# Mutating a minibinder against a cystatin-B-like protein

A lone tyrosine sits among the strand residues of this site, in company with an isoleucine, a leucine and a histidine. The target is a cystatin-B-like protein from Pristiophorus japonicus, and the binder is a helical, 80-residue miniprotein.

Target sequence: MDPTHPILGAPTSTEAVTEEIQQLVQSLKTDVEKELNRKFKIFHAISYKSQLVSGTNYFVKILVGDANDYIHVYIYRPLPQSKNKPCVNGVQTDKKLFDDIHHFSGTCQQQSS

Starting binder: QEEEEEEKYTIIFSLVLAAIYDKFSKEQKRIIISKLGKILGEFELEDFERFLSRKFPKEFEEEQEVVREFFREEIEKRRQ

Folding the sequences together gives this model.
């Protein structure tokens, strides 16, 4: 395996949230609220992993309450030429601070036909 | 006002713990430190420590100590 070329499709290690990622997450807040039928007073991305696909998957740990109340949100950001918008591909609730971000297999590919 | 302060401290607590336990790089830690300055304005460690003890009197005791050590190390770095 060539160590100078990371494996395409493998998720990154967990990283600090950038301004760009926080804005992406905030733009999808309403979609997450609709999926969970819950309004969030606190909705702040804490850390994330990304994964190259045809576009990018983002797996984001989001603080939604006291320091032990998190959700994990799986976001698909399509390639620009697809003309599809980012979407929430899945949400896991009742997460704790130390729950690792990983292993969600949802997709939004049905929207791009 | 005081509710906004609690939200800010909760976010800071979560961000610092994530940086420590997810082993963020020095550059990623700088991102978090920059956010701390923007979130708090003037940061006073004693106020943050009182908040943690008041908000979580019997919870996160090890994590609270880990966060205190993080800030002590950052203060020590500035002195060198």
């Amino acid at each position: 395996m060539d160590p100078t070329h990371p494996i395409l499709g493998a998720p990154t290690s967990t990283e600090a949230v950038t301004e760009e990622i926080q804005q992406l997450v905030q733009s999808l807040k309403t979609d997450v609220e609709k999926e969970l039928n819950r309004k969030f007073k606190i909705f702040h991305a804490i850390s994330y992993k990304s994964q190259l696909v045809s576009g990018t998957n983002y797996f984001v740990k989001i603080l939604v309450g006291d320091a032990n109340d998190y959700i994990h949100v799986y976001i698909y950001r399509p390639l620009p030429q697809s003309k599809n918008k980012p979407c929430v591909n899945g949400v896991q609730t009742d997460k704790k601070l130390f729950d690792d971000i990983h292993h969600f297999s949802g997709t939004c590919q049905q929207q791009s036909s | 006002q005081e509710e906004e302060e609690e939200e800010k401290y909760t976010i800071i607590f979560s961000l610092v713990l994530a940086a420590i336990y997810d082993k963020f790089s020095k550059e990623q830690k700088r991102i978090i430190i920059s956010k701390l300055g923007k979130i708090l304005g003037e940061f006073e460690l004693e106020d943050f420590e009182r908040f943690l003890s008041r908000k979580f009197p019997k919870e996160f005791e090890e994590e609270q100590e880990v966060v205190r050590e993080f800030f002590r190390e950052e203060i020590e770095k500035r002195r060198q």

All structures and binding effects here are computed, not measured. Each mutant is compared with the baseline, the best design so far. Mutated residues belong to the binder, and the partners they touch belong to the target.

## F56Y

Phe56, in a binder loop, rests against the target's Ala67. Is F56Y a better, worse or equivalent binder?

Prediction: Better. Tyr56 keeps that contact, reaches Asp66 and hydrogen-bonds to the Ala67 backbone. Its hydroxyl probably helps by pairing with an exposed polar group on this target loop. F56Y joins the baseline.

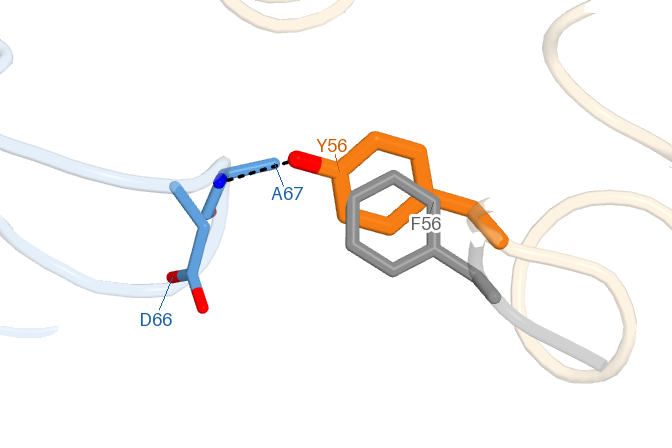
F56Y beside target Asp66 and Ala67, with the old side chain gray, the new one orange and target residues blue. Dashes in these pictures mark polar contacts in a single prediction; some don't hold up in repeat predictions, and the text doesn't count them.

## L15R

Leu15, on the binder's first helix, lies against the target's Ile46. Does L15R reduce affinity?

Prediction: Yes, affinity seems to fall sharply. No reliable bound structure emerges. A long, charged side chain is probably a poor partner for this nonpolar spot.

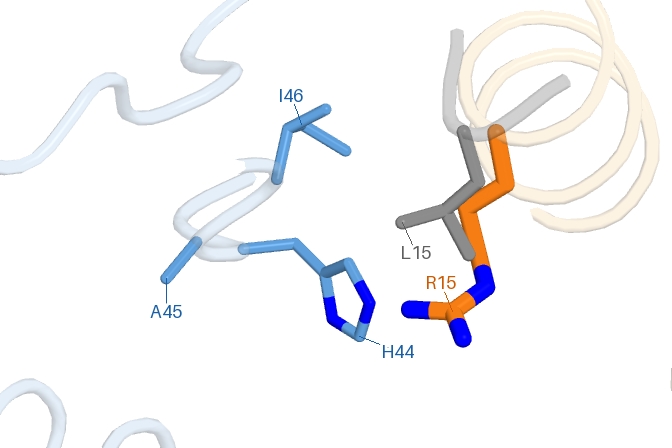
L15R with target His44, Ala45 and Ile46.

## L15N/Q28E

Leu15 covers Ile46, while Gln28 on the binder's second helix touches Ala16. Can L15N/Q28E be regarded as beneficial?

Prediction: No, it is detrimental. Glu28 still touches Ala16, and Asn15 trades the Ile46 contact for a hydrogen bond to His44. Lost nonpolar packing is a plausible cause, though neither mutation is isolated.

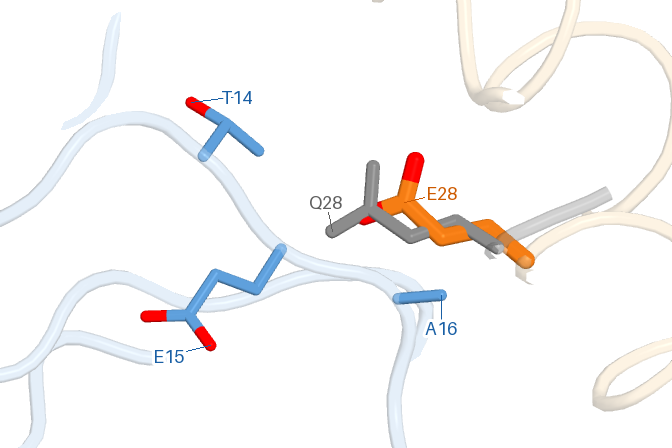
Q28E with target Thr14, Glu15 and Ala16.

## Y21L/I32Y

The binder's Tyr21 leans on the target's Phe98 and hydrogen-bonds to its backbone, while Ile32 meets Ala16. Does Y21L/I32Y bind better, worse or equally well?

Prediction: Far worse. The complex cannot be modelled with confidence. Leucine gives up a ring and a hydroxyl, and tyrosine may crowd Ala16, so either could be responsible.

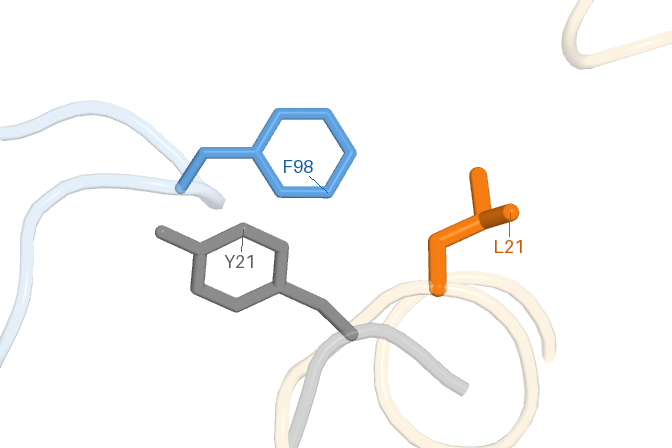
Y21L with target Phe98.

## E7W/A18M/Q28K/E59Q

The binder's Glu7 forms a salt bridge with Lys41 and touches Ile42. Ala18 grazes Ile46 and Leu97, Gln28 meets Ala16, and Glu59 brushes Asn68. Does E7W/A18M/Q28K/E59Q weaken binding?

Prediction: Yes, it seems much weaker. No dependable binding arrangement is found. Tryptophan cannot form the salt bridge, but blame cannot be assigned among four mutations.

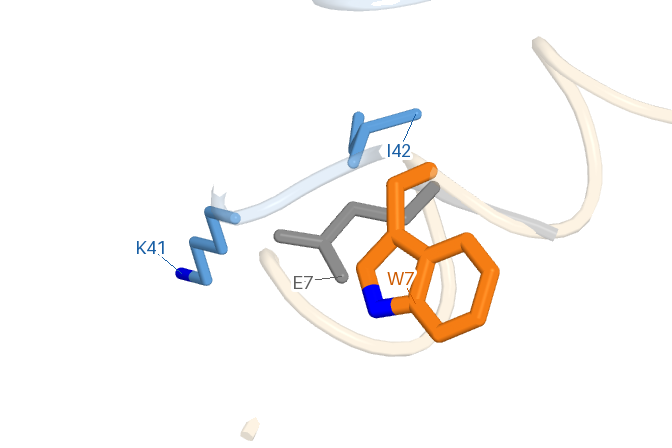
E7W, laid onto the earlier design's pose, with target Lys41 and Ile42.

## L15I

Leu15 sits against the target's Ile46. Is its isomer, in L15I, beneficial for engaging the target?

Prediction: No, it is unfavorable. Ile15 only grazes Ile46. The binder's Asp22 gains polar contacts with Ser47 and Lys61, but its Tyr21 and Lys35 lose hydrogen bonds to the target backbone. Shape apparently matters as well as hydrophobicity, since isoleucine branches closer to the helix.

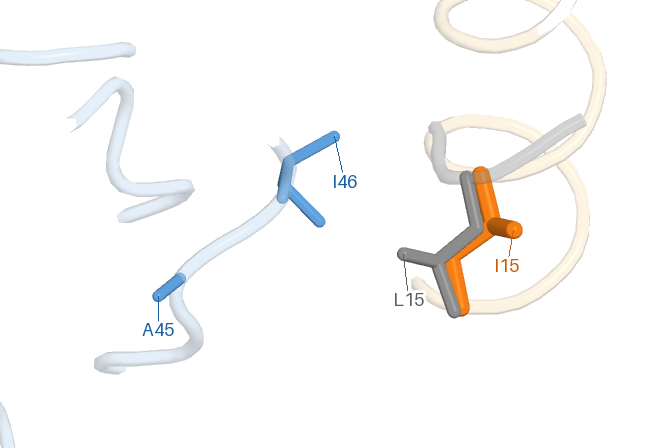
L15I with target Ala45 and Ile46.

## E7V/S14H

Glu7 pairs with Lys41 and touches Ile42. The binder's Ser14 nestles against Ile46, Leu63 and Tyr70, hydrogen-bonding to the tyrosine. Evaluate E7V/S14H: better, worse or equivalent?

Prediction: Worse. Val7 keeps only Ile42, and the binder's Glu3 also loses its salt bridge to Lys41. His14 retains the hydrogen bond but leaves Ile46. Lost charge pairing or added bulk could explain the decline.

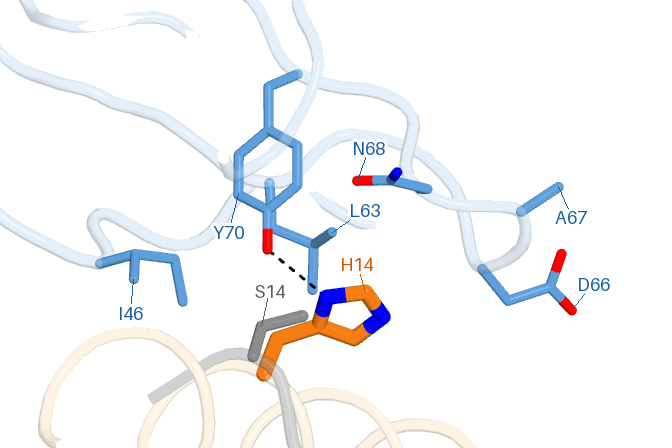
S14H with target residues including Ile46, Leu63 and Tyr70.

## S14A

The hydroxyl of Ser14 bonds to the target's Tyr70, beside Ile46 and Leu63. Does S14A lower affinity?

Prediction: No, affinity seems steady. Ala14 touches all three residues without the hydrogen bond, suggesting that a small, close-fitting side chain is enough. The baseline keeps serine.

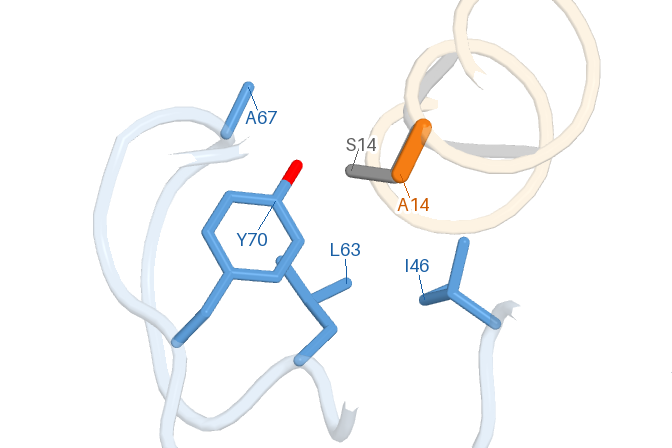
S14A with target Ile46, Leu63, Ala67 and Tyr70.

## I11T

Ile11, on the binder's first helix, contacts the strand residues His44 and Leu63. Can I11T be considered helpful?

Prediction: No, it is severely detrimental. The binder has no convincing placement on the target. Threonine is branched like isoleucine but smaller and polar, so it probably covers this patch poorly.

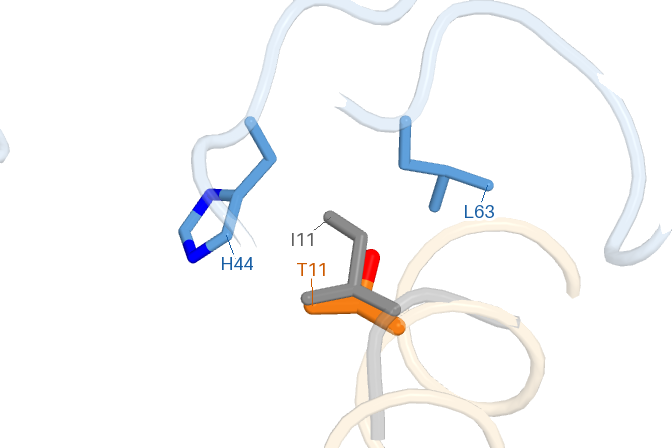
I11T, laid onto the earlier design's pose, with target His44 and Leu63.

## L17M/F24M

The binder's Leu17 touches Leu97, and its Phe24 lies across the target loop of Thr14, Glu15 and Ala16. Is L17M/F24M better, worse or equivalent?

Prediction: A worse binder. Met17 adds Phe98, but Met24 loses Thr14, and the salt bridge from the binder's Glu7 disappears. A flat ring may suit this loop better than a flexible chain, although both mutations could contribute.

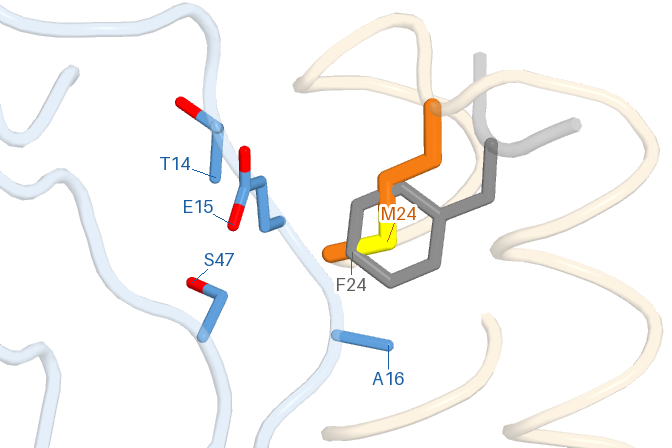
F24M with target Thr14, Glu15, Ala16 and Ser47.

## F13Q/F24W

The binder's Phe13 meets Ala67, and its Phe24 spans Thr14 to Ala16. Does F13Q/F24W cost affinity?

Prediction: Yes, apparently a great deal. The modelling gives no trustworthy complex. Glutamine removes a nonpolar face and tryptophan may be too large, but the effects cannot be separated.

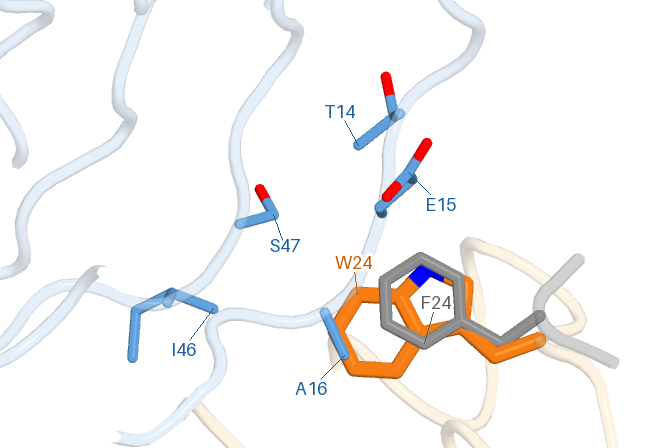
F24W with target residues including Thr14, Glu15 and Ala16.

## E7Q/I11V/L15Q/I31D

On the binder, Glu7 engages Lys41 and Ile42, Ile11 meets His44 and Leu63, Leu15 covers Ile46, and Ile31 touches Ala16. Is E7Q/I11V/L15Q/I31D beneficial?

Prediction: No, it is strongly detrimental. Gln7 loses Lys41, Val11 loses Leu63, Gln15 only skims Ala45 and Ile46, and Asp31 has no stable partner. The interface thins in four places, and the losses probably add up.

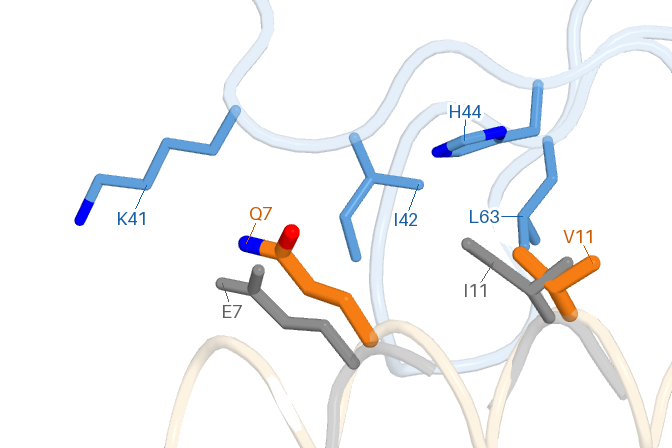
I11V and E7Q with target Lys41, Ile42, His44 and Leu63.

## D22N/K35Q

The binder's Asp22 touches Thr14, and its Lys35 hydrogen-bonds to the Val17 backbone. How does D22N/K35Q compare: better, worse or equivalent?

Prediction: A better binder. Both contacts survive, while the binder's Ile31 gains Thr18 and its Ile39 gains His44. Neutral amides may be cheaper to bury than charges, letting the second helix settle in. Both mutations enter the baseline, with the credit undivided.

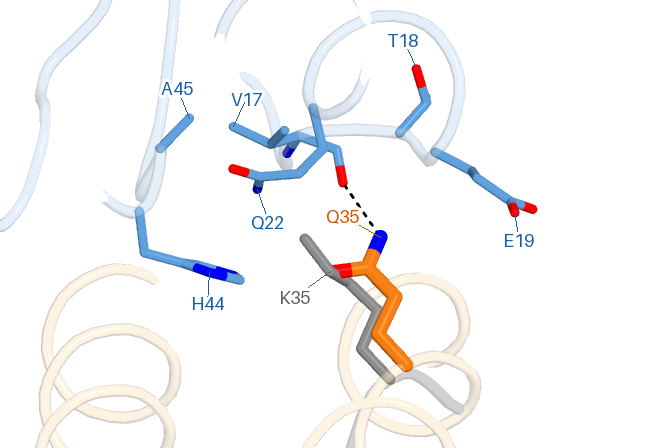
K35Q with target residues including Val17, Thr18, Glu19 and His44.

## Q28N

Gln28 rests on the target's Ala16. Does shortening it, in Q28N, reduce affinity?

Prediction: No, affinity seems about the same. Asn28 adds a hydrogen bond to the Ala16 backbone and the binder's Glu59 bonds to Asn68, while its Ile39 leaves His44. These changes may offset one another. The baseline keeps glutamine.

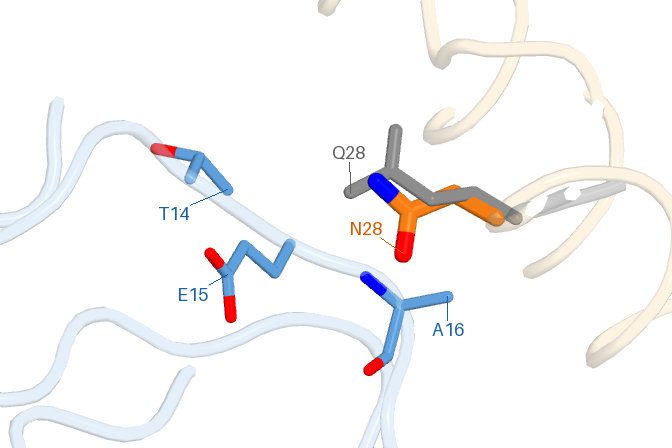
Q28N with target Thr14, Glu15 and Ala16.

## E3L/S14A/A18V/F24Y

The binder's Glu3 pairs with Lys41, and Ser14 bonds to Tyr70 beside Ile46 and Leu63. Its Ala18 scarcely reaches Ile46 and Leu97, and Phe24 covers Thr14 to Ala16. Does E3L/S14A/A18V/F24Y favor engagement?

Prediction: Yes, it is beneficial. Val18 fits against Ile46, Ser47 and Leu97, and Tyr24 adds a hydrogen bond to the Glu15 backbone. Leu3 gives up the salt bridge, and Ala14 keeps Ile46 and Tyr70. Since S14A alone was neutral, fuller packing and the new bond are plausible sources of the gain, though neither is isolated. All four mutations are carried forward.

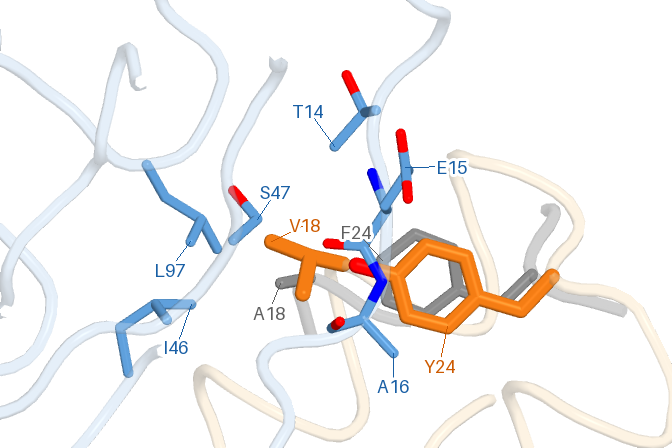
F24Y and A18V with target residues including Glu15, Ile46, Ser47 and Leu97.

## E7I/A14S/Y24F/Q35R

The binder's Glu7 pairs with Lys41, and Ala14 touches Ile46 and Tyr70. Its Tyr24 and Gln35 bond to the backbones of Glu15 and Val17. Evaluate E7I/A14S/Y24F/Q35R: better, worse or equivalent?

Prediction: Much worse. Ile7 loses the salt bridge, Phe24 loses its hydrogen bond, and Arg35 switches to the Ala45 backbone. Ser14 regains the Tyr70 bond, which apparently cannot make up for the other changes.

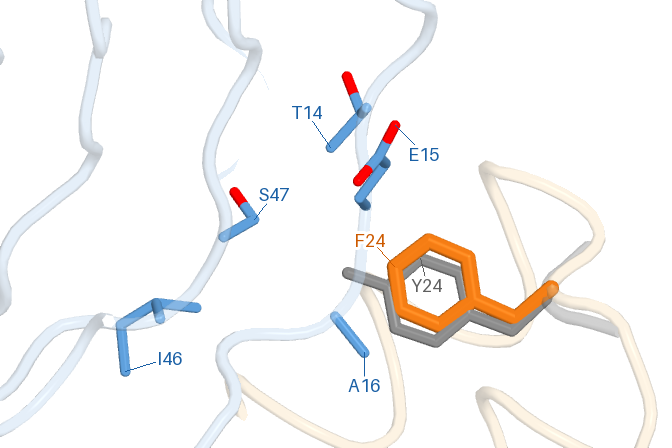
Y24F with target residues including Thr14, Glu15 and Ala16.

## V18M/Q28K/K38M/E59Q

The binder's Val18 contacts Ile46, Ser47 and Leu97, and Gln28 touches Ala16. Its Lys38 forms a salt bridge with Glu19, and Glu59 bonds to Asn68. Does V18M/Q28K/K38M/E59Q reduce affinity?

Prediction: Yes, affinity seems to decrease. Met18 exchanges Ser47 for Lys61, and Lys28 gains a salt bridge with Glu15 and a bond to the Thr14 backbone. However, Met38 and Gln59 lose their polar links, and the binder's Phe13 and Phe60 leave Ala67. The losses seem to outweigh the gains.

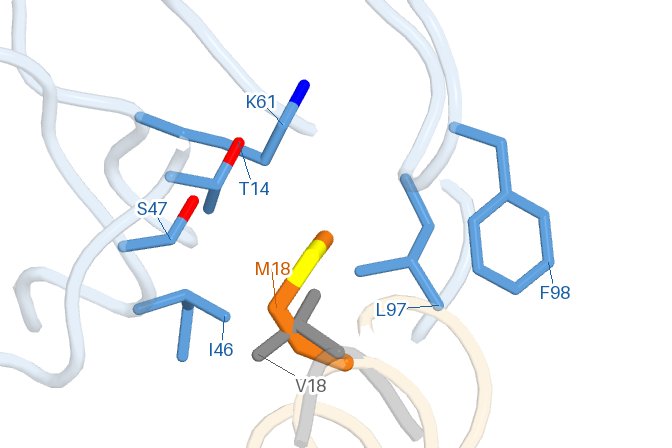
V18M with target residues including Ile46, Ser47, Lys61 and Leu97.

## What the target wants

The best design is the E3L/S14A/A18V/F24Y mutant, which also carries F56Y and D22N/K35Q. It is predicted to bind far better than the starting design, with a confidently modelled interface.

Final binder: QELEEEEKYTIIFALVLVAIYNKYSKEQKRIIISQLGKILGEFELEDFERFLSRKYPKEFEEEQEVVREFFREEIEKRRQ

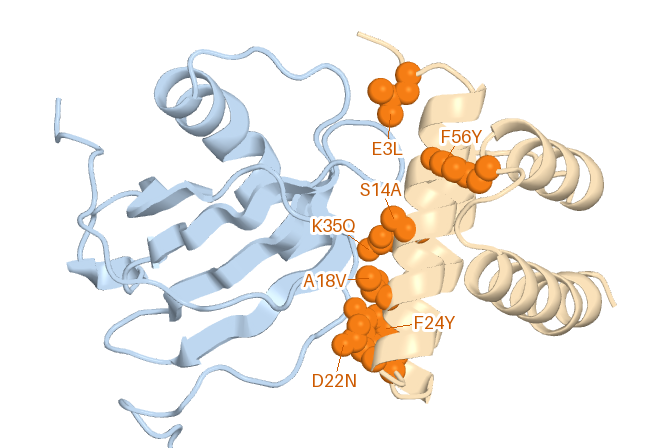
The final complex, with the target pale blue, the binder pale orange and side chains that differ from the start as orange spheres.

The predictions favor a closely fitted nonpolar face on the binder's first helix. Its Ile11 covers the target's His44 and Leu63, and its Leu15 covers Ile46. These positions give the clearest evidence, since single substitutions at each set the design back. Binder position 14 accepts alanine or serine against Tyr70, and valine appears to suit position 18, between Ile46 and Leu97.

Around this core, the predictions favor side chains that bond to the target's loop backbones. Tyr56 at Ala67 is supported on its own, while Tyr24 at Glu15 and Gln35 at Val17 helped only as parts of combinations. The binder's Glu7 opposite Lys41 and Tyr21 against Phe98 look worth keeping, although neither was changed alone.

The predictions argue against a smaller, polar residue at binder position 11, and against charge, polarity or β-branching at position 15. They also caution against giving up packing for an extra hydrogen bond or salt bridge, as several mutants gained one and still fared worse.